Fitting a nanobody to a charged helical surface

How does a binder cover a small nonpolar patch ringed by charged side chains? UPF0200 protein CW711_04520, from unclassified Candidatus Bathyarchaeota, poses this problem at a largely helical site where isoleucine, proline and leucine lie among lysines, arginines and glutamates. All structures and binding outcomes here are computed, not observed.

The target sequence: MVIGVTGMPGAGKATASEIVQEMGFSVIVMGDEVRAEAERRGLAVTPENLGKVMLQVRREEGPGVLAKRCIPKILKSKSRGVLIDGLRSLHEVEEFRRHFQNFKVIAIHASPKTRFQRLKRRCRRDDPKDWETFIERDRRELSVGIGDVIATADYMVVNEGTKSSLRRELRSLIKKILEEHDAR

The starting nanobody: QVQLQESGGGLVQAGGSLRLSCAASGRTSNIYAMGWYRQAPGKERELVATIIDRTYKEYADSVRGRFTIARDNAKNTVYLQMNSLNPEDTAVYYCNALQIRRDVAGGDEYWGQGTQVTVSS

Folding the sequences together gives this model.
């Protein structure tokens, strides 16, 4: 079973990863392929270099390149299933659907205000400190195609409440997806 | 089932070259990636080179620039050209193939029996 997850920064995607790992899934983070490529090129792993490498590798090898690099890792997995974290474009979704029947995408949504408050509370080095910076980051994510992935996802979970509530809803949804897949 | 048959191993002096071949037979449709791993005595099996989807090639850092992987899809065969060999390249070299299973998540992984490469100083 292969499932994709997407969502804007601060929407709660990490909770989906936690739940599937409890269910015996492996998690593949698409951004790790960009980090590995930066390292192969001898570049320091900085936000600026990761952004450049991501664009360069897509120009050199096509817009589905990150999905293609993830597929061998999926095929080698001995886990019950695999969650793909970090879908950002329909080219990536299409590459996974070409090879895995019934590939489903879960979008996790929270309002910009909620996501901003969560990121401020988290206060990591690269988290926005003010609203203007937060909105500019959202615009950059939308510009690479994530909005199309969210809008066309097979399932949507709204995360405006507690982490416990999100966990229950995601667990129920993922169990349903597994049951529908197995009943085929 | 897919069966993998390696050939081309042997003894060679340092600085020399060898070309490994691996032919896939049986149910070979939907083979997404083919490649080479190696295992030296007392060490874990490690990736040497892989070719994904026909065009994307990935190499271990220790062989980049010296080894070249190529795939002949018409013959279902993958090759590893090994140049500038040194004693650290001494290992059993295994062919590997990854096949997509279209009905379920995951896939099938196949291994050859291995071919010995020995590089003398």
């Amino acid at each position: 079973m292969v499932i994709g997850v997407t969502g804007m920064p601060g929407a709660g995607k990490a909770t989906a990863s936690e739940i599937v790992q409890e269910m015996g899934f492996s998690v593949i983070v698409m951004g790790d392929e960009v980090r590995a490529e930066a390292e192969r090129r001898g570049l320091a792993v900085t936000p600026e270099n990761l952004g450049k490498v991501m664009l360069q590798v897509r120009r050199e090898e096509g817009p589905g390149v990150l999905a293609k690099r993830c597929i061998p890792k999926i095929l080698k997995s001995k886990s019950r299933g695999v969650l793909i974290d970090g879908l950002r474009s329909l080219h990536e979704v299409e590459e996974f659907r070409r090879h895995f029947q019934n590939f489903k995408v879960i979008a996790i949504h929270a309002s910009p205000k909620t996501r901003f408050q969560r990121l401020k509370r988290r206060c990591r080095r690269d988290d926005p400190k003010d609203w203007e910076t937060f909105i500019e980051r959202d615009r950059r994510e939308l510009s690479v195609g994530i909005g199309d992935v969210i809008a066309t996802a097979d399932y949507m979970v709204v995360n405006e409440g507690t982490k416990s509530s999100l966990r229950r809803e995601l667990r129920s949804l993922i169990k349903k997806i597994l049951e529908e897949h197995d009943a085929r | 089932q897919v069966q993998l048959q390696e050939s081309g191993g042997g003894l060679v002096q340092a600085g020399g070259s060898l070309r490994l071949s691996c032919a896939a037979s049986g149910r070979t449709s939907n083979i997404y990636a083919m490649g080479w791993y190696r295992q030296a005595p007392g060490k874990e099996r490690e990736l040497v080179a892989t070719i994904i989807d026909r065009t994307y090639k990935e190499y271990a850092d220790s062989v980049r620039g010296r080894f070249t992987i190529a795939r002949d899809n018409a013959k279902n065969t993958v090759y590893l050209q090994m140049n500038s060999l040194n004693p650290e390249d001494t290992a059993v070299y295994y062919c590997n193939a990854l096949q997509i299973r279209r009905d379920v998540a995951g896939g099938d992984e196949y291994w050859g029996q291995g071919t010995q490469v020995t590089v003398s100083s």

Numbering is sequential along each chain and follows no antibody scheme. Each round mutates the working design, the best nanobody so far.

Round 1 puts isoleucine in place of Leu98, alanine in place of Ile100 and tyrosine in place of Val104, all in the binder's CDR3 loop. Leu98 rests against target Pro72, Leu75 and Lys76, Ile100 against target Leu75 and His99, and Val104 grazes target Met1. These mutations sharply lower predicted affinity. No reliable bound arrangement emerges, possibly because the nonpolar fit is disturbed, and the starting design stays.

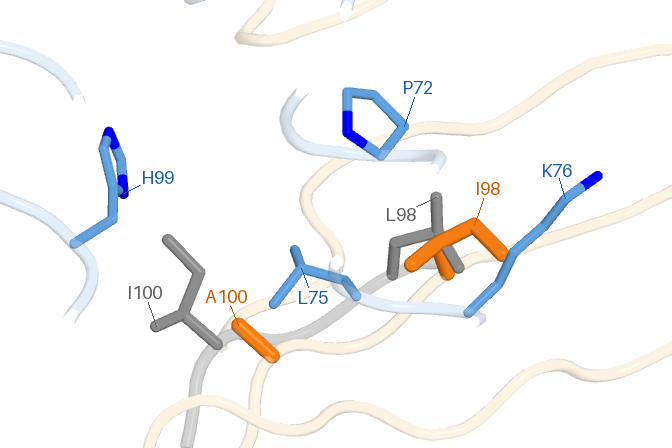
Isoleucine in place of Leu98 and alanine in place of Ile100, with old side chains gray, new ones orange, and target Pro72, Leu75, Lys76 and His99 blue. In every panel, a dashed line is a polar contact in that particular model; the text follows the consensus of the predictions, so the two can differ.

Round 2 puts valine in place of Tyr32, a CDR1 residue lying against target Ile71, Pro72, Leu75 and His99. After this mutation, the binder is predicted to hold on far more loosely than the working design. Its placement becomes uncertain, suggesting that valine is too short to replace the ring.

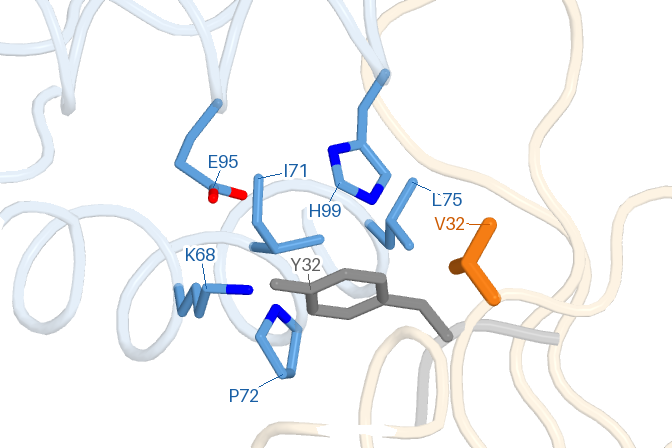
Valine in place of Tyr32, with target Ile71, Pro72, Leu75 and His99.

Round 3 puts aspartate in place of Tyr32, on that same patch, and serine in place of CDR3's Ala105, which touches target Met1. Following these mutations, modelled binding is much weaker. There is no dependable structure to inspect, but burying a carboxylate against nonpolar groups is probably costly.

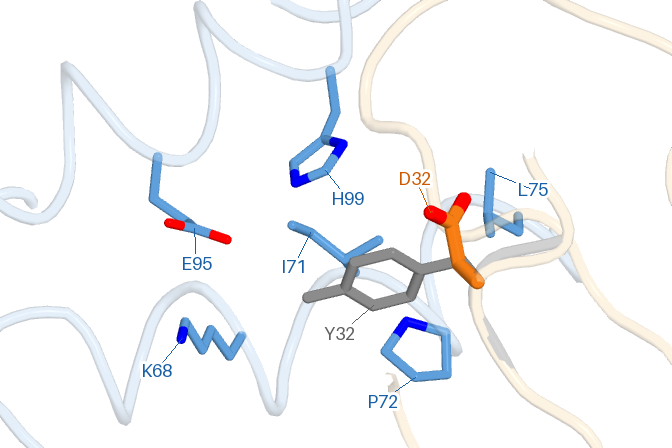
Aspartate in place of Tyr32, overlaid on the earlier design's pose, with target Ile71, Pro72, Leu75 and His99.

Round 4 puts isoleucine in place of Glu58 in CDR2 and glycine in place of Arg102 in CDR3. Glu58 brushes target Arg40, while Arg102 hydrogen-bonds to the backbone of target Arg98. With this pair, the binder is expected to bind about as before. Ile58 finds no steady partner, Gly102 skims target His99 and Phe100, and binder Tyr56 gains a hydrogen bond to target Glu61. Neither old side chain seems essential in this setting, and the pair is not kept.

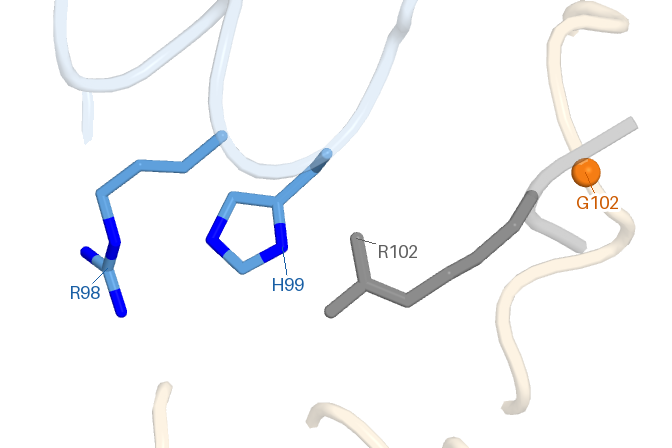
Glycine in place of Arg102, with target Arg98 and His99.

Round 5 puts tyrosine in place of Leu98 and methionine in place of Ile100, the residues that share contact with target Leu75. The computed effect is a large drop in affinity. The complex cannot be modelled with confidence. Together with round 1, this suggests that the two positions need a particular shape as well as nonpolar bulk.

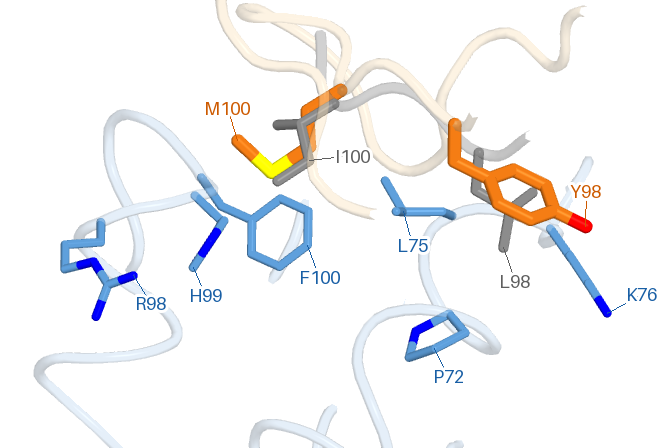
Tyrosine in place of Leu98 and methionine in place of Ile100, with target Pro72, Leu75, Lys76 and His99.

Round 6 puts aspartate in place of Tyr32, arginine in place of Tyr56 and asparagine in place of Gly107. Tyr32 covers the nonpolar patch, CDR2's Tyr56 meets target Glu61 and Arg69, and CDR3's Gly107 grazes target Leu75. Afterward, the predicted hold is far looser. No convincing pose appears. Losing the Tyr32 ring could suffice, though the other mutations may contribute.

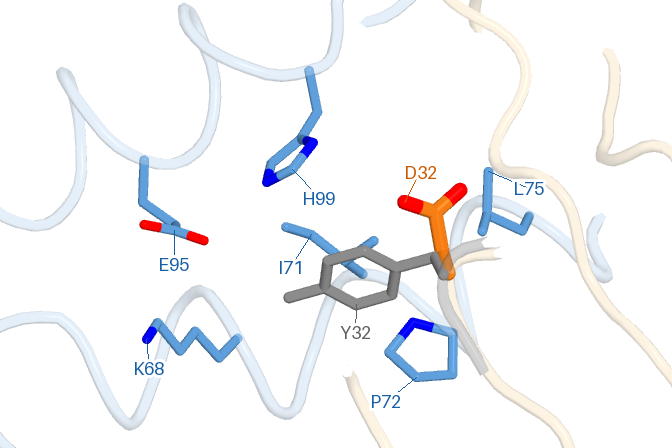
Aspartate in place of Tyr32, superimposed on the earlier design's pose, with target Lys68, Ile71, Pro72 and Glu95.

Round 7 puts valine in place of Tyr56, which leans on target Glu61 and Arg69 and hydrogen-bonds to the latter. Following this mutation, predicted binding is stronger, and the variant becomes the working design. Val56 fits against target Val65, Lys68 and Arg69. Binder Ile52 now reaches target Lys68, and binder Glu58 forms a salt bridge with target Arg69. The compact side chain probably lets CDR2 settle against the helix, outweighing the lost contacts of binder Tyr32 with target Leu75 and binder Arg102 with target Arg98.

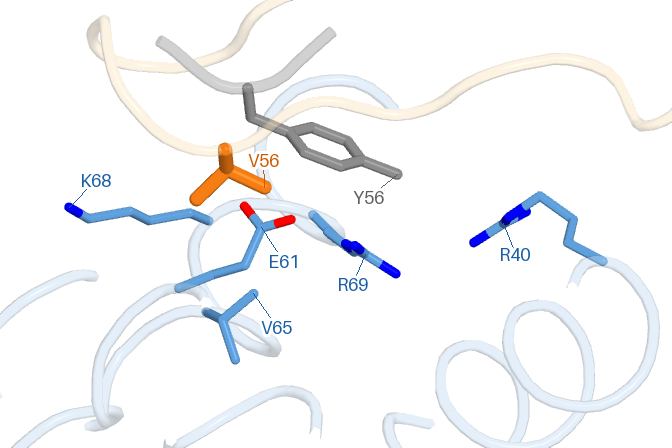
Valine in place of Tyr56, with target Glu61, Val65, Lys68 and Arg69.

Round 8 puts asparagine in place of Arg102 and arginine in place of Gly106. Arg102 currently shares a backbone hydrogen bond with target Gln101, and Gly106 skims target Ile74, Leu75 and Ser77. With these mutations, the binder is expected to bind more avidly, and both are carried forward. Asn102 only brushes target His99, Phe100 and Gln101, while Arg106 lies against target Ser77. That added contact may explain the gain, although neither mutation is tested alone.

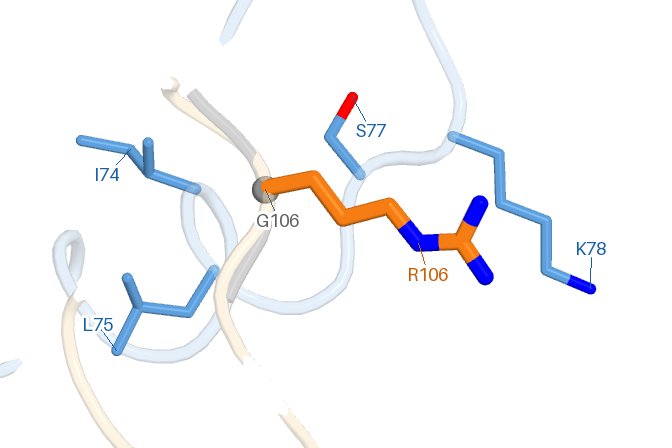
Arginine in place of Gly106, with target Ile74, Leu75, Ser77 and Lys78.

Round 9 puts tyrosine in place of Val56, which meets target Val65, Lys68 and Arg69, and glycine in place of Arg106, which meets target Ser77. Together they greatly lower predicted affinity. Tyr56 retains only target Arg69, Gly106 makes glancing contacts, and binder Glu58 loses its salt bridge. This fits the idea that a bulky ring at position 56 keeps CDR2 from seating.

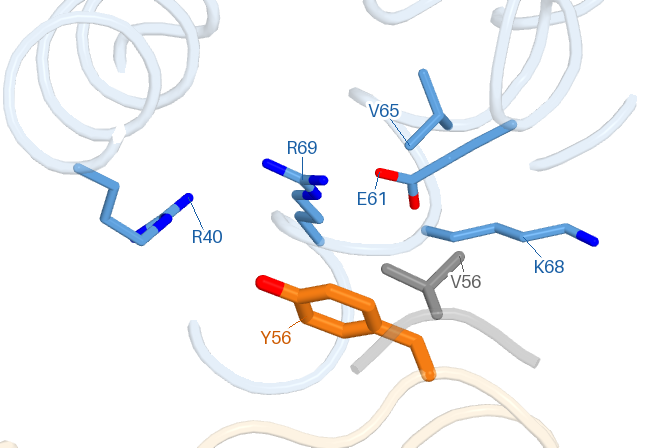
Tyrosine in place of Val56, with target Val65, Lys68 and Arg69.

Round 10 puts valine in place of Ala105, which now lightly touches a target cluster including Met1, Val2, Ile74, Val82 and Phe100. After this mutation, the modelled hold is looser than the working design's. Val105 presses against target Met1, so the contacts do not explain the loss.

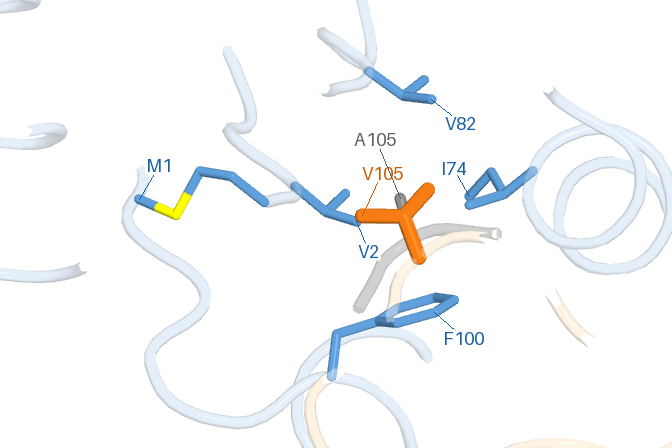
Valine in place of Ala105, with target Met1, Val2, Ile74, Val82 and Phe100.

Round 11 puts glutamine in place of Asp53, glycine in place of Asn102 and arginine in place of Val104. CDR2's Asp53 forms a salt bridge with target Lys68 but sits near the like charge of target Glu95. Asn102 grazes the target around Gln101, and Val104 grazes target Met1 and Phe100. Following these mutations, computed binding is much stronger, and all three enter the working design. Gln53 hydrogen-bonds to target Lys68, Gly102 makes a backbone hydrogen bond with target Gln101, and Arg104 remains peripheral. Relief of charge repulsion and a more flexible backbone are plausible causes that this round cannot separate.

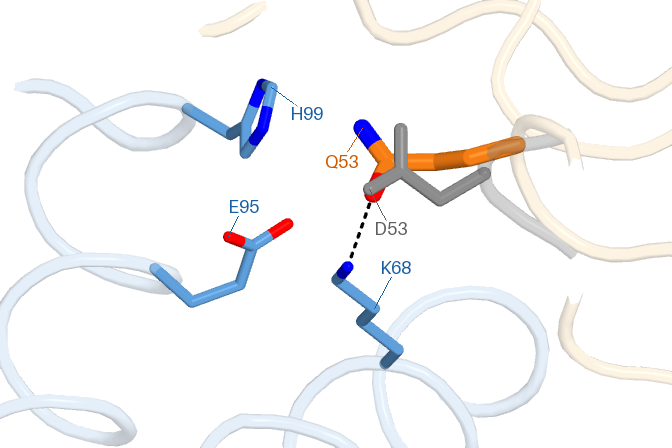
Glutamine in place of Asp53, with target Lys68, Glu95 and His99.

Round 12 puts alanine in place of Tyr32, which now contacts target Lys68, Ile71, Pro72 and His99 and hydrogen-bonds to target Glu95. With alanine, the binder is expected to bind less avidly. Ala32 scarcely reaches target Ile71 and Leu75. Binder Gln53 shifts its hydrogen bonding to target Glu95 and His99, and binder Thr55 picks up target Lys68, perhaps partly compensating for the missing ring.

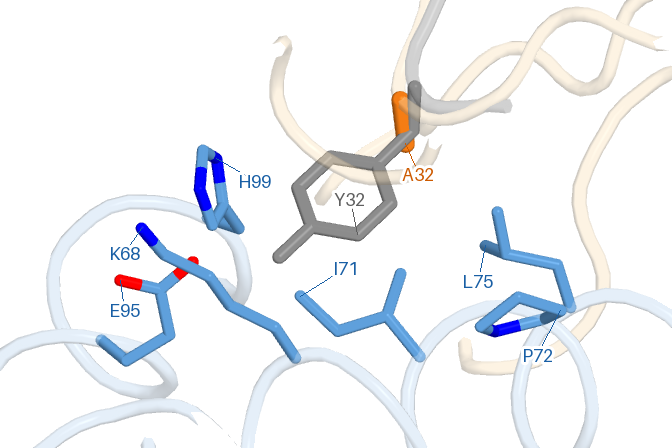
Alanine in place of Tyr32, with target Lys68, Ile71, Pro72, Glu95 and His99.

Round 13 puts phenylalanine in place of Tyr32, the hydrogen-bond partner of target Glu95, and alanine in place of Val56, which rests on target Val65, Lys68 and Arg69. The pair cuts predicted affinity steeply. Phe32 keeps target Ile71, Pro72 and His99 but lacks the hydrogen bond, Ala56 merely brushes target Glu61, and binder Arg106 loses its packing against target Ser77. Both the missing hydroxyl and the reduced packing may matter.

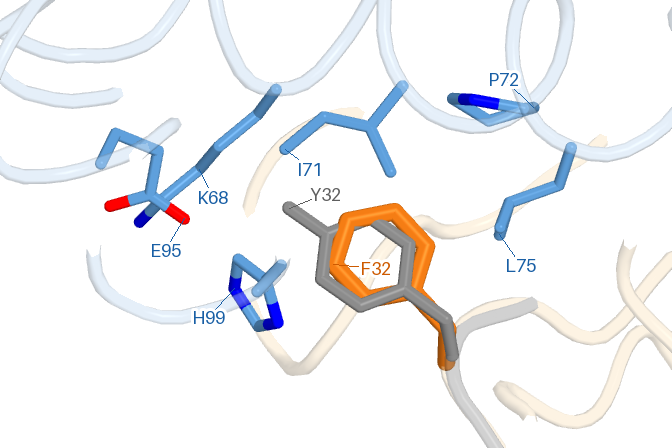
Phenylalanine in place of Tyr32, with target Ile71, Pro72, Glu95 and His99.

Round 14 puts aspartate in place of Gln53, glutamate in place of Leu98 and glycine in place of Arg106. Gln53 bonds to target Lys68, Leu98 touches target Pro72 and Lys76, and Arg106 meets target Ser77. After these mutations, the binder is predicted to hold on far more loosely. No trustworthy arrangement emerges. A charge on the nonpolar patch and renewed repulsion near target Glu95 are possible reasons.

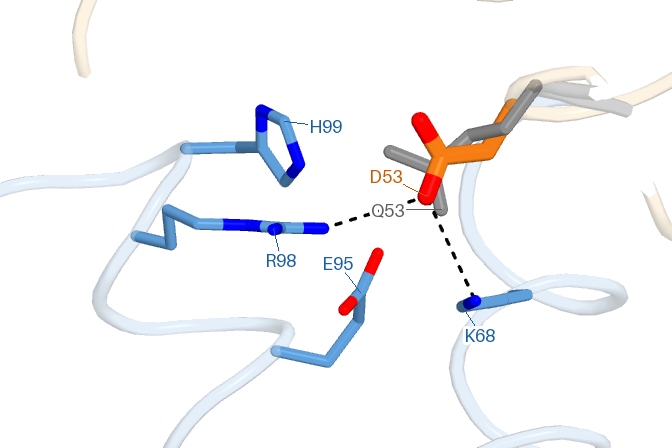
Aspartate in place of Gln53, with target Lys68, Glu95, Arg98 and His99.

Round 15 puts glycine in place of Ala33, valine in place of Ile100 and tryptophan in place of Asp103. CDR1's Ala33 grazes target Pro72, Ile100 covers target Leu75 and His99, and CDR3's Asp103 skims target Gln101 and His181. Following these mutations, modelled binding is much weaker. Gly33 has no steady contact, Val100 keeps the same partners, and Trp103 spreads over target Gln101, Asn102, His181 and Arg184. However, binder Ile52 and Glu58 lose packing against target Arg69, and binder Glu109 loses its salt bridge with target Lys76. New contacts at the edge may come at the center's expense.

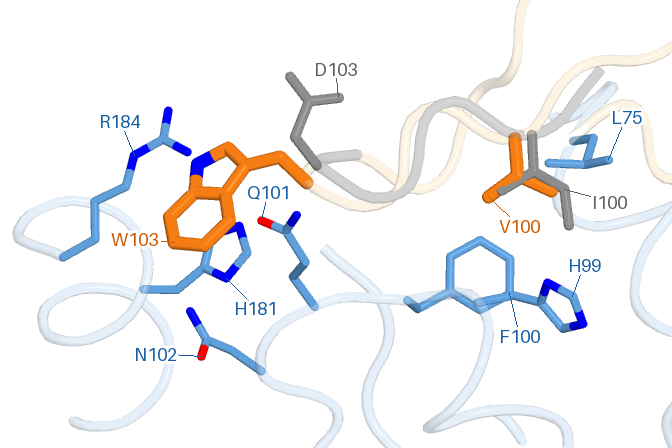
Tryptophan in place of Asp103 and valine in place of Ile100, with target Leu75, His99, Gln101 and His181.

The best design overall comes from round 11: QVQLQESGGGLVQAGGSLRLSCAASGRTSNIYAMGWYRQAPGKERELVATIIQRTVKEYADSVRGRFTIARDNAKNTVYLQMNSLNPEDTAVYYCNALQIRGDRARGDEYWGQGTQVTVSS

It differs from the start by Gln53, Val56, Gly102, Arg104 and Arg106, and it is predicted to bind far more strongly, through a confidently modelled interface.

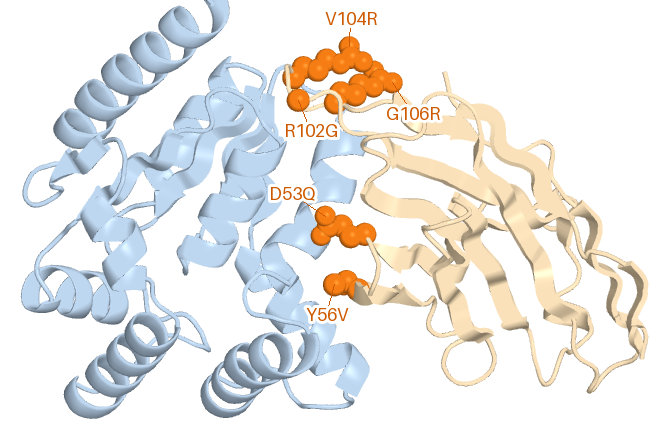
The final complex, with the target pale blue, the binder pale orange and side chains that differ from the start as orange spheres.

The predictions favor a binder that covers the target's Ile71, Pro72, Leu75 and His99 with tyrosine at position 32, leucine at 98 and isoleucine at 100. In CDR2 they favor compact, nonpolar valine at 56, with Ile52 against the helix and Glu58 paired with target Arg69. Neutral, polar glutamine at 53, glycine at 102 and arginine at 106 also appear suitable, though the evidence comes from combined mutations. Binder Tyr37 and Glu109 supply polar partners for target Lys76. The predictions disfavor removing the ring at 32, restoring one at 56 or enlarging Ala105 to valine, along with combinations that reshape positions 98 and 100 or put acidic side chains on the nonpolar patch.